# Mutations in an Antibody Fv Against a DUF3194 Domain-Containing Protein

The target is a DUF3194 domain-containing protein from Methanobacteriaceae: MKKLKSLNQEELDEISDFLSSTAIDYILSKVSSKELLDIDVNIEISYKTELDVDMSIALDFDEFSSCNNELINQTIDISLSALDSFLDSYRE

The starting binder is an antibody Fv, each chain numbered sequentially from its first residue: VH: QVQLQQSGAELVKPGASVKISCKASGYTFTNYYANWVKQRPGKGLEWIGQINPGYGTTNYNGKFKGKATLTADKSSSTAYMQFSSLTSEDSAVYFCARVPYSTSSNGVYWGQGTTLTVSS VL: DIQMTQTTSSLSASLGDRVSISCRASQDILQALNWYQQKPDGTVKLLIHYADSLHSGVPSRFSGSGFGTDYSLTITNLEQEDIATYFCQQPLYLPATFGAGTKLEIK

The predicted pose of the binder on its target:
Amino acid sequence: MKKLKSLNQEELDEISDFLSSTAIDYILSKVSSKELLDIDVNIEISYKTELDVDMSIALDFDEFSSCNNELINQTIDISLSALDSFLDSYRE
Amino acid sequence: QVQLQQSGAELVKPGASVKISCKASGYTFTNYYANWVKQRPGKGLEWIGQINPGYGTTNYNGKFKGKATLTADKSSSTAYMQFSSLTSEDSAVYFCARVPYSTSSNGVYWGQGTTLTVSS
Amino acid sequence: DIQMTQTTSSLSASLGDRVSISCRASQDILQALNWYQQKPDGTVKLLIHYADSLHSGVPSRFSGSGFGTDYSLTITNLEQEDIATYFCQQPLYLPATFGAGTKLEIK
Repeated sequence: MKKLKSLNQEELDEISDFLSSTAIDYILSKVSSKELLDIDVNIEISYKTELDVDMSIALDFDEFSSCNNELINQTIDISLSALDSFLDSYRE
Repeated sequence: QVQLQQSGAELVKPGASVKISCKASGYTFTNYYANWVKQRPGKGLEWIGQINPGYGTTNYNGKFKGKATLTADKSSSTAYMQFSSLTSEDSAVYFCARVPYSTSSNGVYWGQGTTLTVSS
Repeated sequence: DIQMTQTTSSLSASLGDRVSISCRASQDILQALNWYQQKPDGTVKLLIHYADSLHSGVPSRFSGSGFGTDYSLTITNLEQEDIATYFCQQPLYLPATFGAGTKLEIK
């Protein structure tokens, strides 16, 4: 795997926007908008010696209890996989 | 109305460089990717890469890394693609396209294409 | 890279017919699939985005469907203006990739 170049704040913001939009698109492709009340995607990115991404997702469904850890884990995995392809322009 | 106006046809010799332009109008240039696509007769469509004019960042198809260079000028709302070390395999029609950042209803629009002919 | 396969390279049909064009991705693309029409003069227009969403100004006789790896474009009540080549594309996993195209002729 090639090493990432030094990233500025605009590049970090673009990465955050990419992850958020990818995650939301994936979730909406898997669940009905009538069942889902809210999507909250939190992304913390830091770049010191390496790119460190902490992605967490909270889903709010209607009154019927729904444990959706599998969907959350899949969304994070898919988003980070798509990010890897997206980052090729930032690698030396 | 969304428009992408590409520069005219090019006839060049092998080894030369060429720069194709794509002038955008009817939308906020910095809110969409500018994509570039190669079409050779009978060979289908190949994605060359994209530039984000808002952030100034690029993504390239590995096949075209080192061959194509994508740039954008915010002040003129114009995207550019430069090819270097041209060969006959680069003869094709090249399209630019406006592509949304996400799967929103603001869809993809294509330029009219630019024919590049590389001959000795 | 994700391979997009359109196994049918050409179709011949009559005015008023219904045709379907298939597109298969080498992995799940999350319905992130576009359909384009390229007219004989070379112009390219978006028909369908996100697998089944009709682009503004496209006649309702065009429709898209699919999920996972299998997608299709359906054209009903074929008209002369539908003579074109139809491409599918996935834009989600870079590099973006296209199917080889399906040429539609009307006899």

Every structure and every binding effect described here is a computed prediction; nothing has been measured.

1. What happens when VH Tyr55, in CDR-H2, loses only its hydroxyl through the mutation Tyr55Phe? The starting design has no reliably modelled pose, so the contacts of Tyr55 are unknown. The mutation is predicted to impair binding, and the starting design remains the running best. Phe55 has no dependable pose either, so contacts cannot explain the result. The missing hydroxyl, which could form hydrogen bonds, is a possible reason.

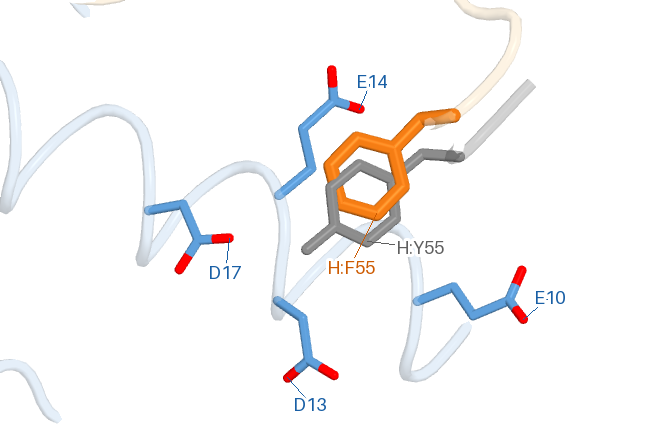
Close-up of VH Tyr55Phe, old side chain gray and new one orange, with the target's Glu10, Asp13, Glu14 and Asp17 in blue. In every panel, a dashed line is a polar contact in that particular model; only those that persist from model to model count as bonds in the text.

2. Can an aliphatic side chain replace the aromatic one at VL Tyr50, in CDR-L2, through Tyr50Leu? Here too the model gives no trustworthy contacts for the old residue. The variant is predicted to bind worse than the running best, which is kept. Leu50 also lacks a reliable pose. Leucine has neither the ring nor the hydroxyl of tyrosine, but which of these matters cannot be read from the model.

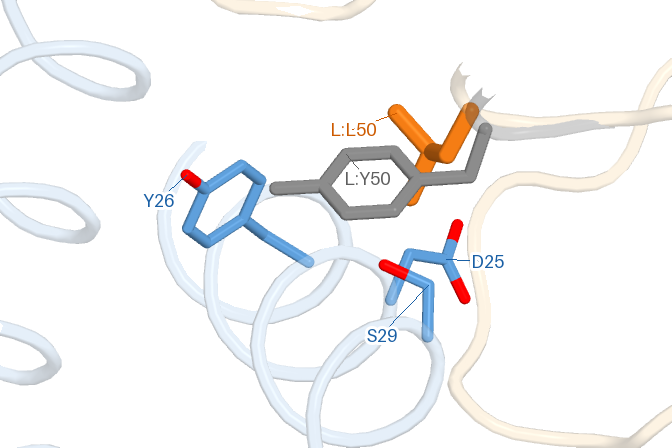
Close-up of VL Tyr50Leu, the old binder laid onto the new pose, with the target's Asp25, Tyr26 and Ser29.

3. What if VH Tyr55 is cut back much further, by Tyr55Ala? The running best is still the starting design, so the contacts of Tyr55 remain uncertain. This mutation, too, is predicted to impair binding, and it is not carried forward. Ala55 has no dependable pose. Alanine removes both ring and hydroxyl, so the result agrees with step 1 without separating their roles.

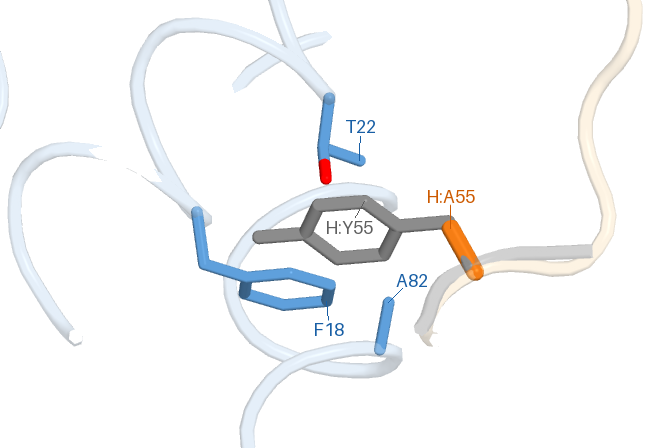
Close-up of VH Tyr55Ala, the old binder laid onto the new pose, with the target's Phe18, Thr22 and Ala82.

4. Does VH position 33, in CDR-H1, need its hydroxyl, or will Tyr33Phe serve? The contacts of Tyr33 cannot be stated with confidence. The mutation is predicted to improve binding, and the design carrying it becomes the running best. Phe33 now has a confident place against the target's Phe18 and Phe86. A likely reason is that a purely nonpolar ring suits these two aromatic neighbours.

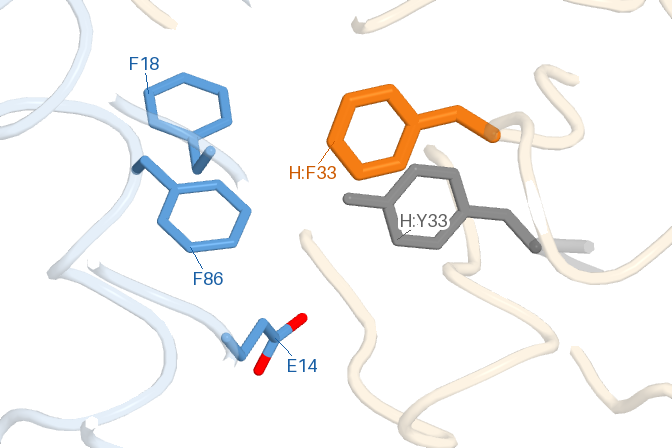
Close-up of VH Tyr33Phe with the target's Glu14, Phe18 and Phe86.

5. Is there room for a larger, aromatic side chain at VL Leu92, in CDR-L3, through Leu92Phe? In the running best, Leu92 lies against the target's Ser81 and Ala82. The variant is predicted to bind far worse, so Leu92 stays. The confident pose is lost and no new contacts can be named. The bulkier ring may fit poorly beside these small residues, though without a pose this is tentative.

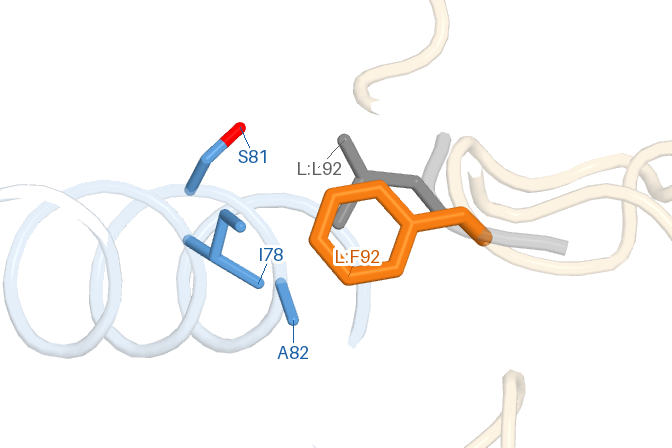
Close-up of VL Leu92Phe with the target's Ile78, Ser81 and Ala82.

6. How does VH position 101, in CDR-H3, respond when an aromatic residue becomes a polar, non-aromatic one through Tyr101Gln? Tyr101 rests against the target's Asp17 and Ser21, and its backbone hydrogen-bonds to Ser21. The mutation is predicted to improve binding and enters the running best. Gln101 only grazes Asp17, Phe18 and Ser21, but the backbone of VH Thr103 gains a hydrogen bond to the target's Thr22, while VL Tyr50 loses its contact with Asp25. Perhaps the less bulky side chain lets the loop settle differently.

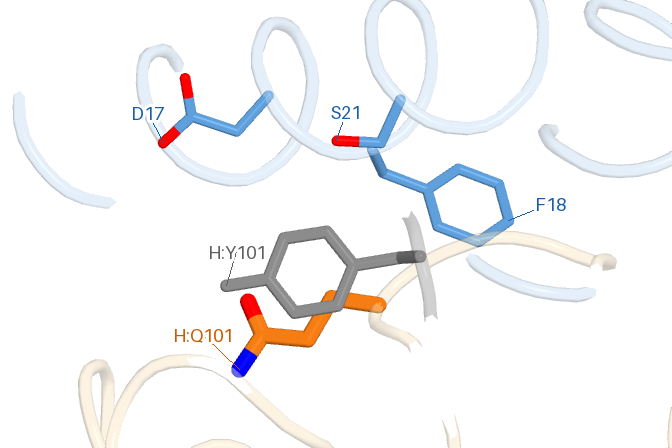
Close-up of VH Tyr101Gln with the target's Asp17, Phe18 and Ser21.

7. Can three VH mutations, Asn52Tyr in CDR-H2 with Gln101Ser and Thr103Phe in CDR-H3, be combined? Asn52 hydrogen-bonds to the target's Glu14, Gln101 lightly meets Asp17, Phe18 and Ser21, and Thr103 lies on Thr22 while its backbone hydrogen-bonds there. The combination is predicted to bind far worse, and the running best is unchanged. None of the three new residues has a reliable pose. Two of them are bulky aromatics replacing smaller polar residues, which may disturb the fit, but the blame cannot be divided among the three.

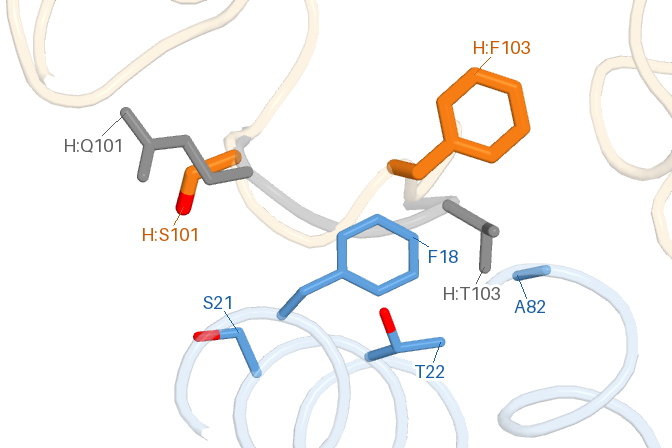
Close-up of VH Thr103Phe and Gln101Ser with the target's Phe18, Ser21, Thr22 and Ala82.

8. Does a CDR-H3 residue that makes no lasting contact with the target matter, as tested by VH Ser105Gly? Ser105 is such a residue. The mutation is predicted to improve binding, and it is carried forward. Gly105 makes no lasting contact either. Elsewhere, VL Gln31 gains a hydrogen bond to the target's Lys30 and VL Tyr50 regains Asp25, while VH Asn59 loses its contact with Ser89. Glycine's extra flexibility may help the loop adjust, but the contacts do not prove it.

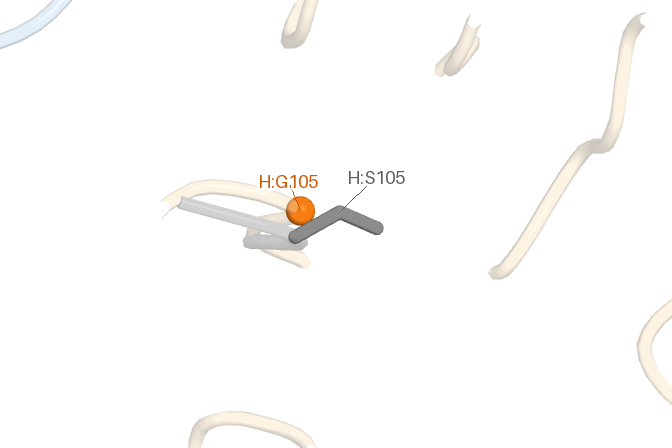
Close-up of VH Ser105Gly, with no target residue close enough to be drawn.

9. Would a positive charge in CDR-H2, introduced by VH Gly54Lys, find a use near the target's acidic residues? Gly54 itself has no lasting contact. Binding is predicted to be about the same, and the running best keeps Gly54. Lys54 just reaches the target's Asp17, and VH Asn52 now also rests against Glu14. Opposite charges attract, but the model shows no salt bridge, which fits the lack of gain.

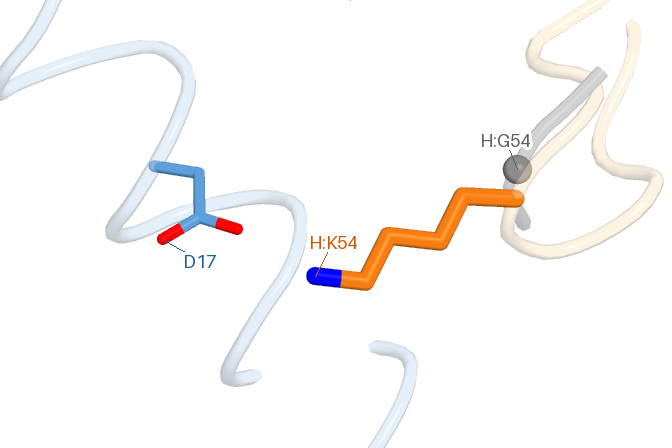
Close-up of VH Gly54Lys with the target's Asp17.

10. How much of VL Tyr50 can be trimmed away, if Tyr50Thr keeps a hydroxyl but drops the ring? Tyr50 lies against the target's Asp25, Tyr26, Ser29 and Ile78, and its backbone hydrogen-bonds to Lys30. The smaller residue is predicted to impair binding, so tyrosine is retained. Thr50 keeps Tyr26, Ser29 and the backbone bond but loses Asp25 and Ile78. The side chain of VH Asn59 gains a hydrogen bond to the backbone of Phe86, evidently without making up the difference. The likely reason is that threonine is too small to cover the same surface.

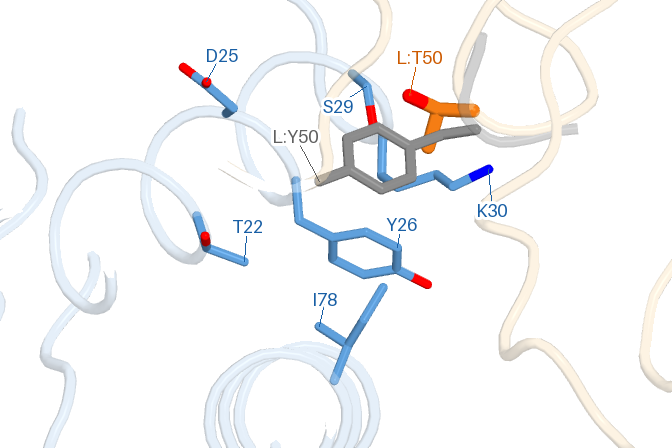
Close-up of VL Tyr50Thr with the target's Thr22, Asp25, Tyr26, Ser29, Lys30 and Ile78.

11. With other mutations now in place, what does restoring the aromatic residue at VH position 101 do, through Gln101Tyr? Gln101 makes only light contact with the target's Asp17, Phe18 and Ser21. The restored tyrosine is predicted to bind worse, and glutamine remains in the running best. Tyr101 lightly touches Glu14, Phe18, Ser21 and Thr22, but the backbone hydrogen bond from VH Thr103 to Thr22 disappears. This mirrors step 6 and suggests that the larger ring disfavors that arrangement of the loop.

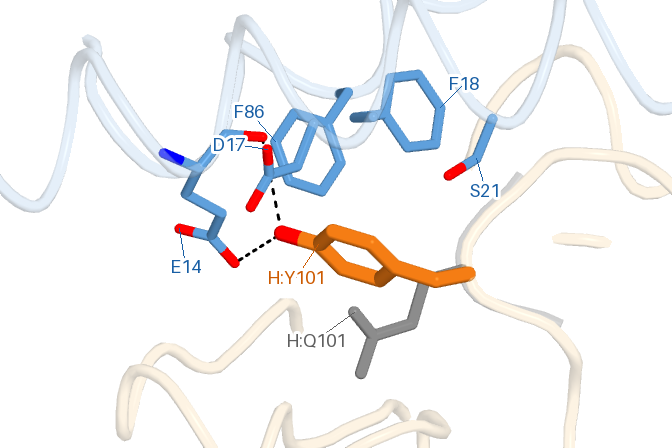
Close-up of VH Gln101Tyr with the target's Glu14, Asp17, Phe18, Ser21 and Phe86.

12. What does the hydroxyl of VH Ser102, in CDR-H3, contribute, as probed by Ser102Ala? Ser102 sits against the target's Ser21 and Thr22 and hydrogen-bonds to Asp25. Its removal is predicted to impair binding, so the running best keeps serine. Ala102 still meets Ser21 and Thr22, but the bond to Asp25 is gone. New contacts from VH Asn59 to Ser89 and VH Thr103 to Ala82 do not offset this. Alanine cannot replace a side-chain hydrogen bond to an acidic residue, which probably explains the loss.

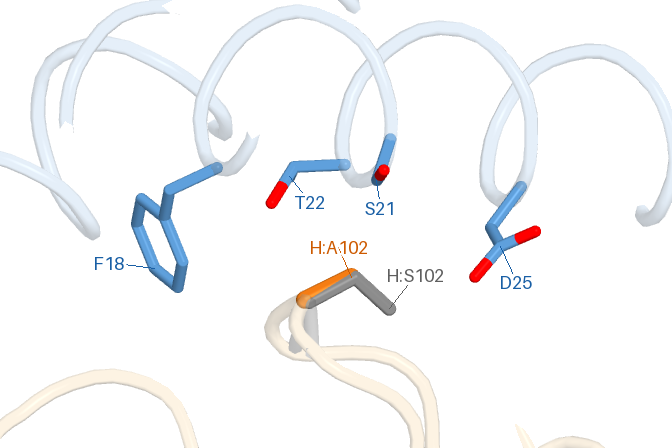
Close-up of VH Ser102Ala with the target's Phe18, Ser21, Thr22 and Asp25.

13. What do VH Ser104Gly, in CDR-H3, and VL Gln31Met and Ala32Val, both in CDR-L1, do together? Ser104 rests against the target's Asp25, Gln31 hydrogen-bonds to Lys30, and Ala32 just reaches Ile78. The trio is predicted to improve binding and becomes part of the running best. Gly104 and Met31 keep only slight contact with Asp25 and Lys30, while Val32 lies firmly against Ile78. VH Asn59 gains a side-chain hydrogen bond to the backbone of Phe86, and the backbone of VL Leu30 gains one to Gln74; VL Tyr50 loses Ile78. Val32's nonpolar match with Ile78 may help, but no single mutation can claim the gain.

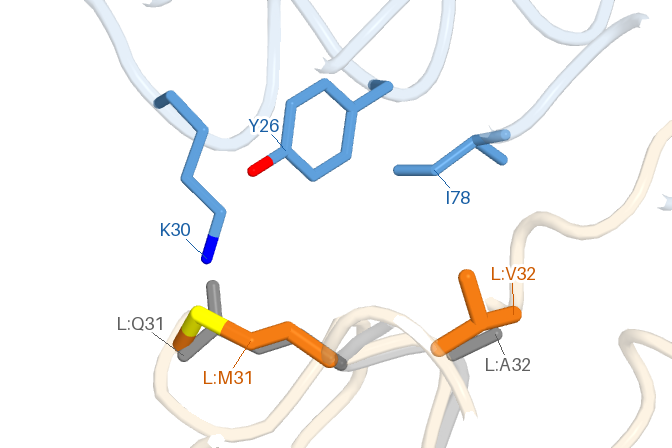
Close-up of VL Gln31Met and Ala32Val with the target's Tyr26, Lys30 and Ile78.

14. Can VL Leu30, in CDR-L1, become a larger aromatic residue through Leu30Tyr? Leu30 lies against the target's Asp77 and Ile78, and its backbone hydrogen-bonds to Gln74. The mutation is predicted to impair binding, and leucine stays in the running best. Tyr30 keeps Ile78 but loses Asp77, and its backbone bonds to Tyr26 instead. VH Phe33 also loses Phe18, and VL Val32 loses Ile78. The added bulk probably shifts neighbouring contacts. VH Lys65 no longer sits near the like-charged Lys2, but that relief is not enough.

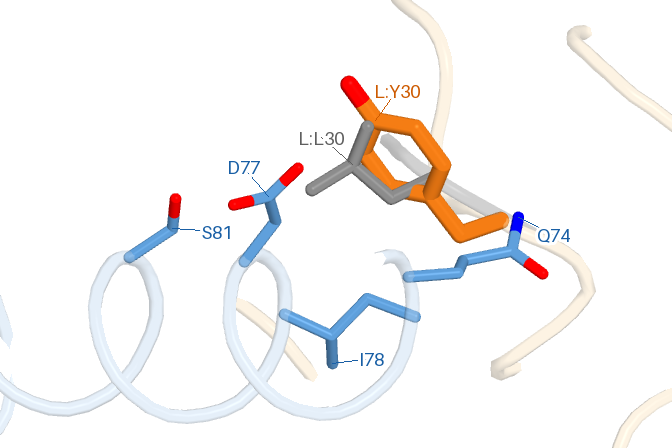
Close-up of VL Leu30Tyr with the target's Gln74, Asp77, Ile78 and Ser81.

15. What follows when VL Tyr50Ile, Leu92Phe and Tyr93Arg are made together, the first in CDR-L2 and the others in CDR-L3? Tyr50 meets the target's Asp25, Tyr26 and Ser29, with a backbone hydrogen bond to Lys30; Leu92 meets Ile78 and Ala82, and Tyr93 meets Ser81. The triple variant is predicted to bind worse, and the running best stands. Ile50 loses Asp25 and the backbone bond, and Phe92 exchanges Ala82 for Ser81. Arg93 gains a salt bridge with Asp84 and a side-chain hydrogen bond to the backbone of Ser81. VH Thr103 gains Ala82, while VH Phe33 loses Phe18 and VL Leu30 loses its bond to Gln74. The new charge pairing evidently does not outweigh the losses, whose shares cannot be separated.

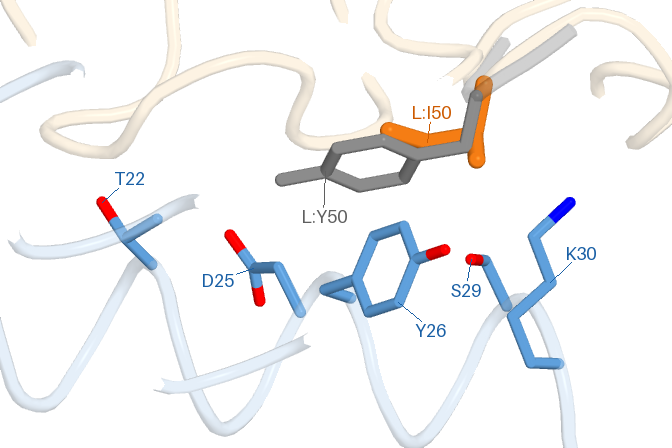
Close-up of VL Tyr50Ile with the target's Thr22, Asp25, Tyr26, Ser29 and Lys30.

16. Would a still larger nonpolar residue suit VL position 32, in CDR-L1, through Val32Phe? Val32 lies against the target's Ile78. The variant is predicted to bind far worse, so valine is kept. Phe32 finds no lasting contact, VH Phe33 loses Phe18, and VH Thr103 loses its packing on Thr22. VH Lys65 also moves away from Lys2, with no evident benefit. The ring is probably too large for this spot.

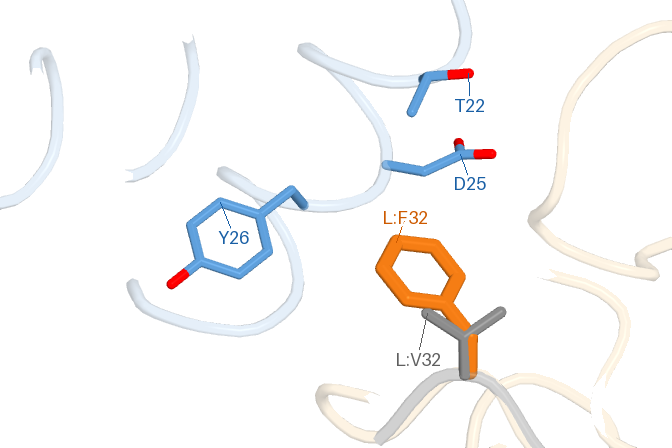
Close-up of VL Val32Phe, the old binder laid onto the new pose, with the target's Thr22, Asp25 and Tyr26.

The overall best is the design from step 13, carrying VH Tyr33Phe, Tyr101Gln, Ser104Gly and Ser105Gly with VL Gln31Met and Ala32Val. It is predicted to bind far better than the starting design, and its modelled interface is confident: VH: QVQLQQSGAELVKPGASVKISCKASGYTFTNYFANWVKQRPGKGLEWIGQINPGYGTTNYNGKFKGKATLTADKSSSTAYMQFSSLTSEDSAVYFCARVPQSTGGNGVYWGQGTTLTVSS VL: DIQMTQTTSSLSASLGDRVSISCRASQDILMVLNWYQQKPDGTVKLLIHYADSLHSGVPSRFSGSGFGTDYSLTITNLEQEDIATYFCQQPLYLPATFGAGTKLEIK

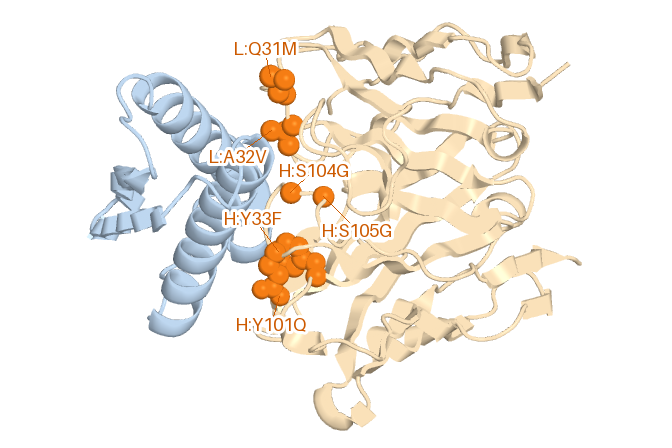
The whole final complex, target pale blue and binder pale orange, with the side chains that differ from the start as orange spheres.

What does this target want from a binder? The predictions favor a nonpolar aromatic ring at VH 33, against the target's Phe18 and Phe86. In CDR-H2 they favor tyrosine at VH 55: in the final model it meets Glu10, Asp13 and Glu14 and hydrogen-bonds to Asp17, and both phenylalanine and alanine fared worse. Nearby, Asn52 and Thr57 hydrogen-bond to Glu14, though neither was tested alone.

In CDR-H3, serine at VH 102 suits Asp25, and glutamine is favored over tyrosine at VH 101. Glycine helps at VH 105; at VH 104 its own effect is unknown.

On the VL side, tyrosine at 50 is preferred over leucine and threonine, with isoleucine tested only in combination. Leucines at 30 and 92 and valine at 32 give moderate nonpolar cover around Ile78 and Ala82, though valine's advantage over alanine was never isolated. VL Asp52 forms a salt bridge with the target's Lys30, a sensible but untested feature to keep.

What should be avoided? The predictions speak against extra aromatic bulk at VL 30, 32 and 92, and against losing the hydroxyl at VH 102. A new charge is no sure gain, as VH Gly54Lys shows. VH Lys65, close to the like-charged Lys2, remains a possible weak point that no mutation has tested directly.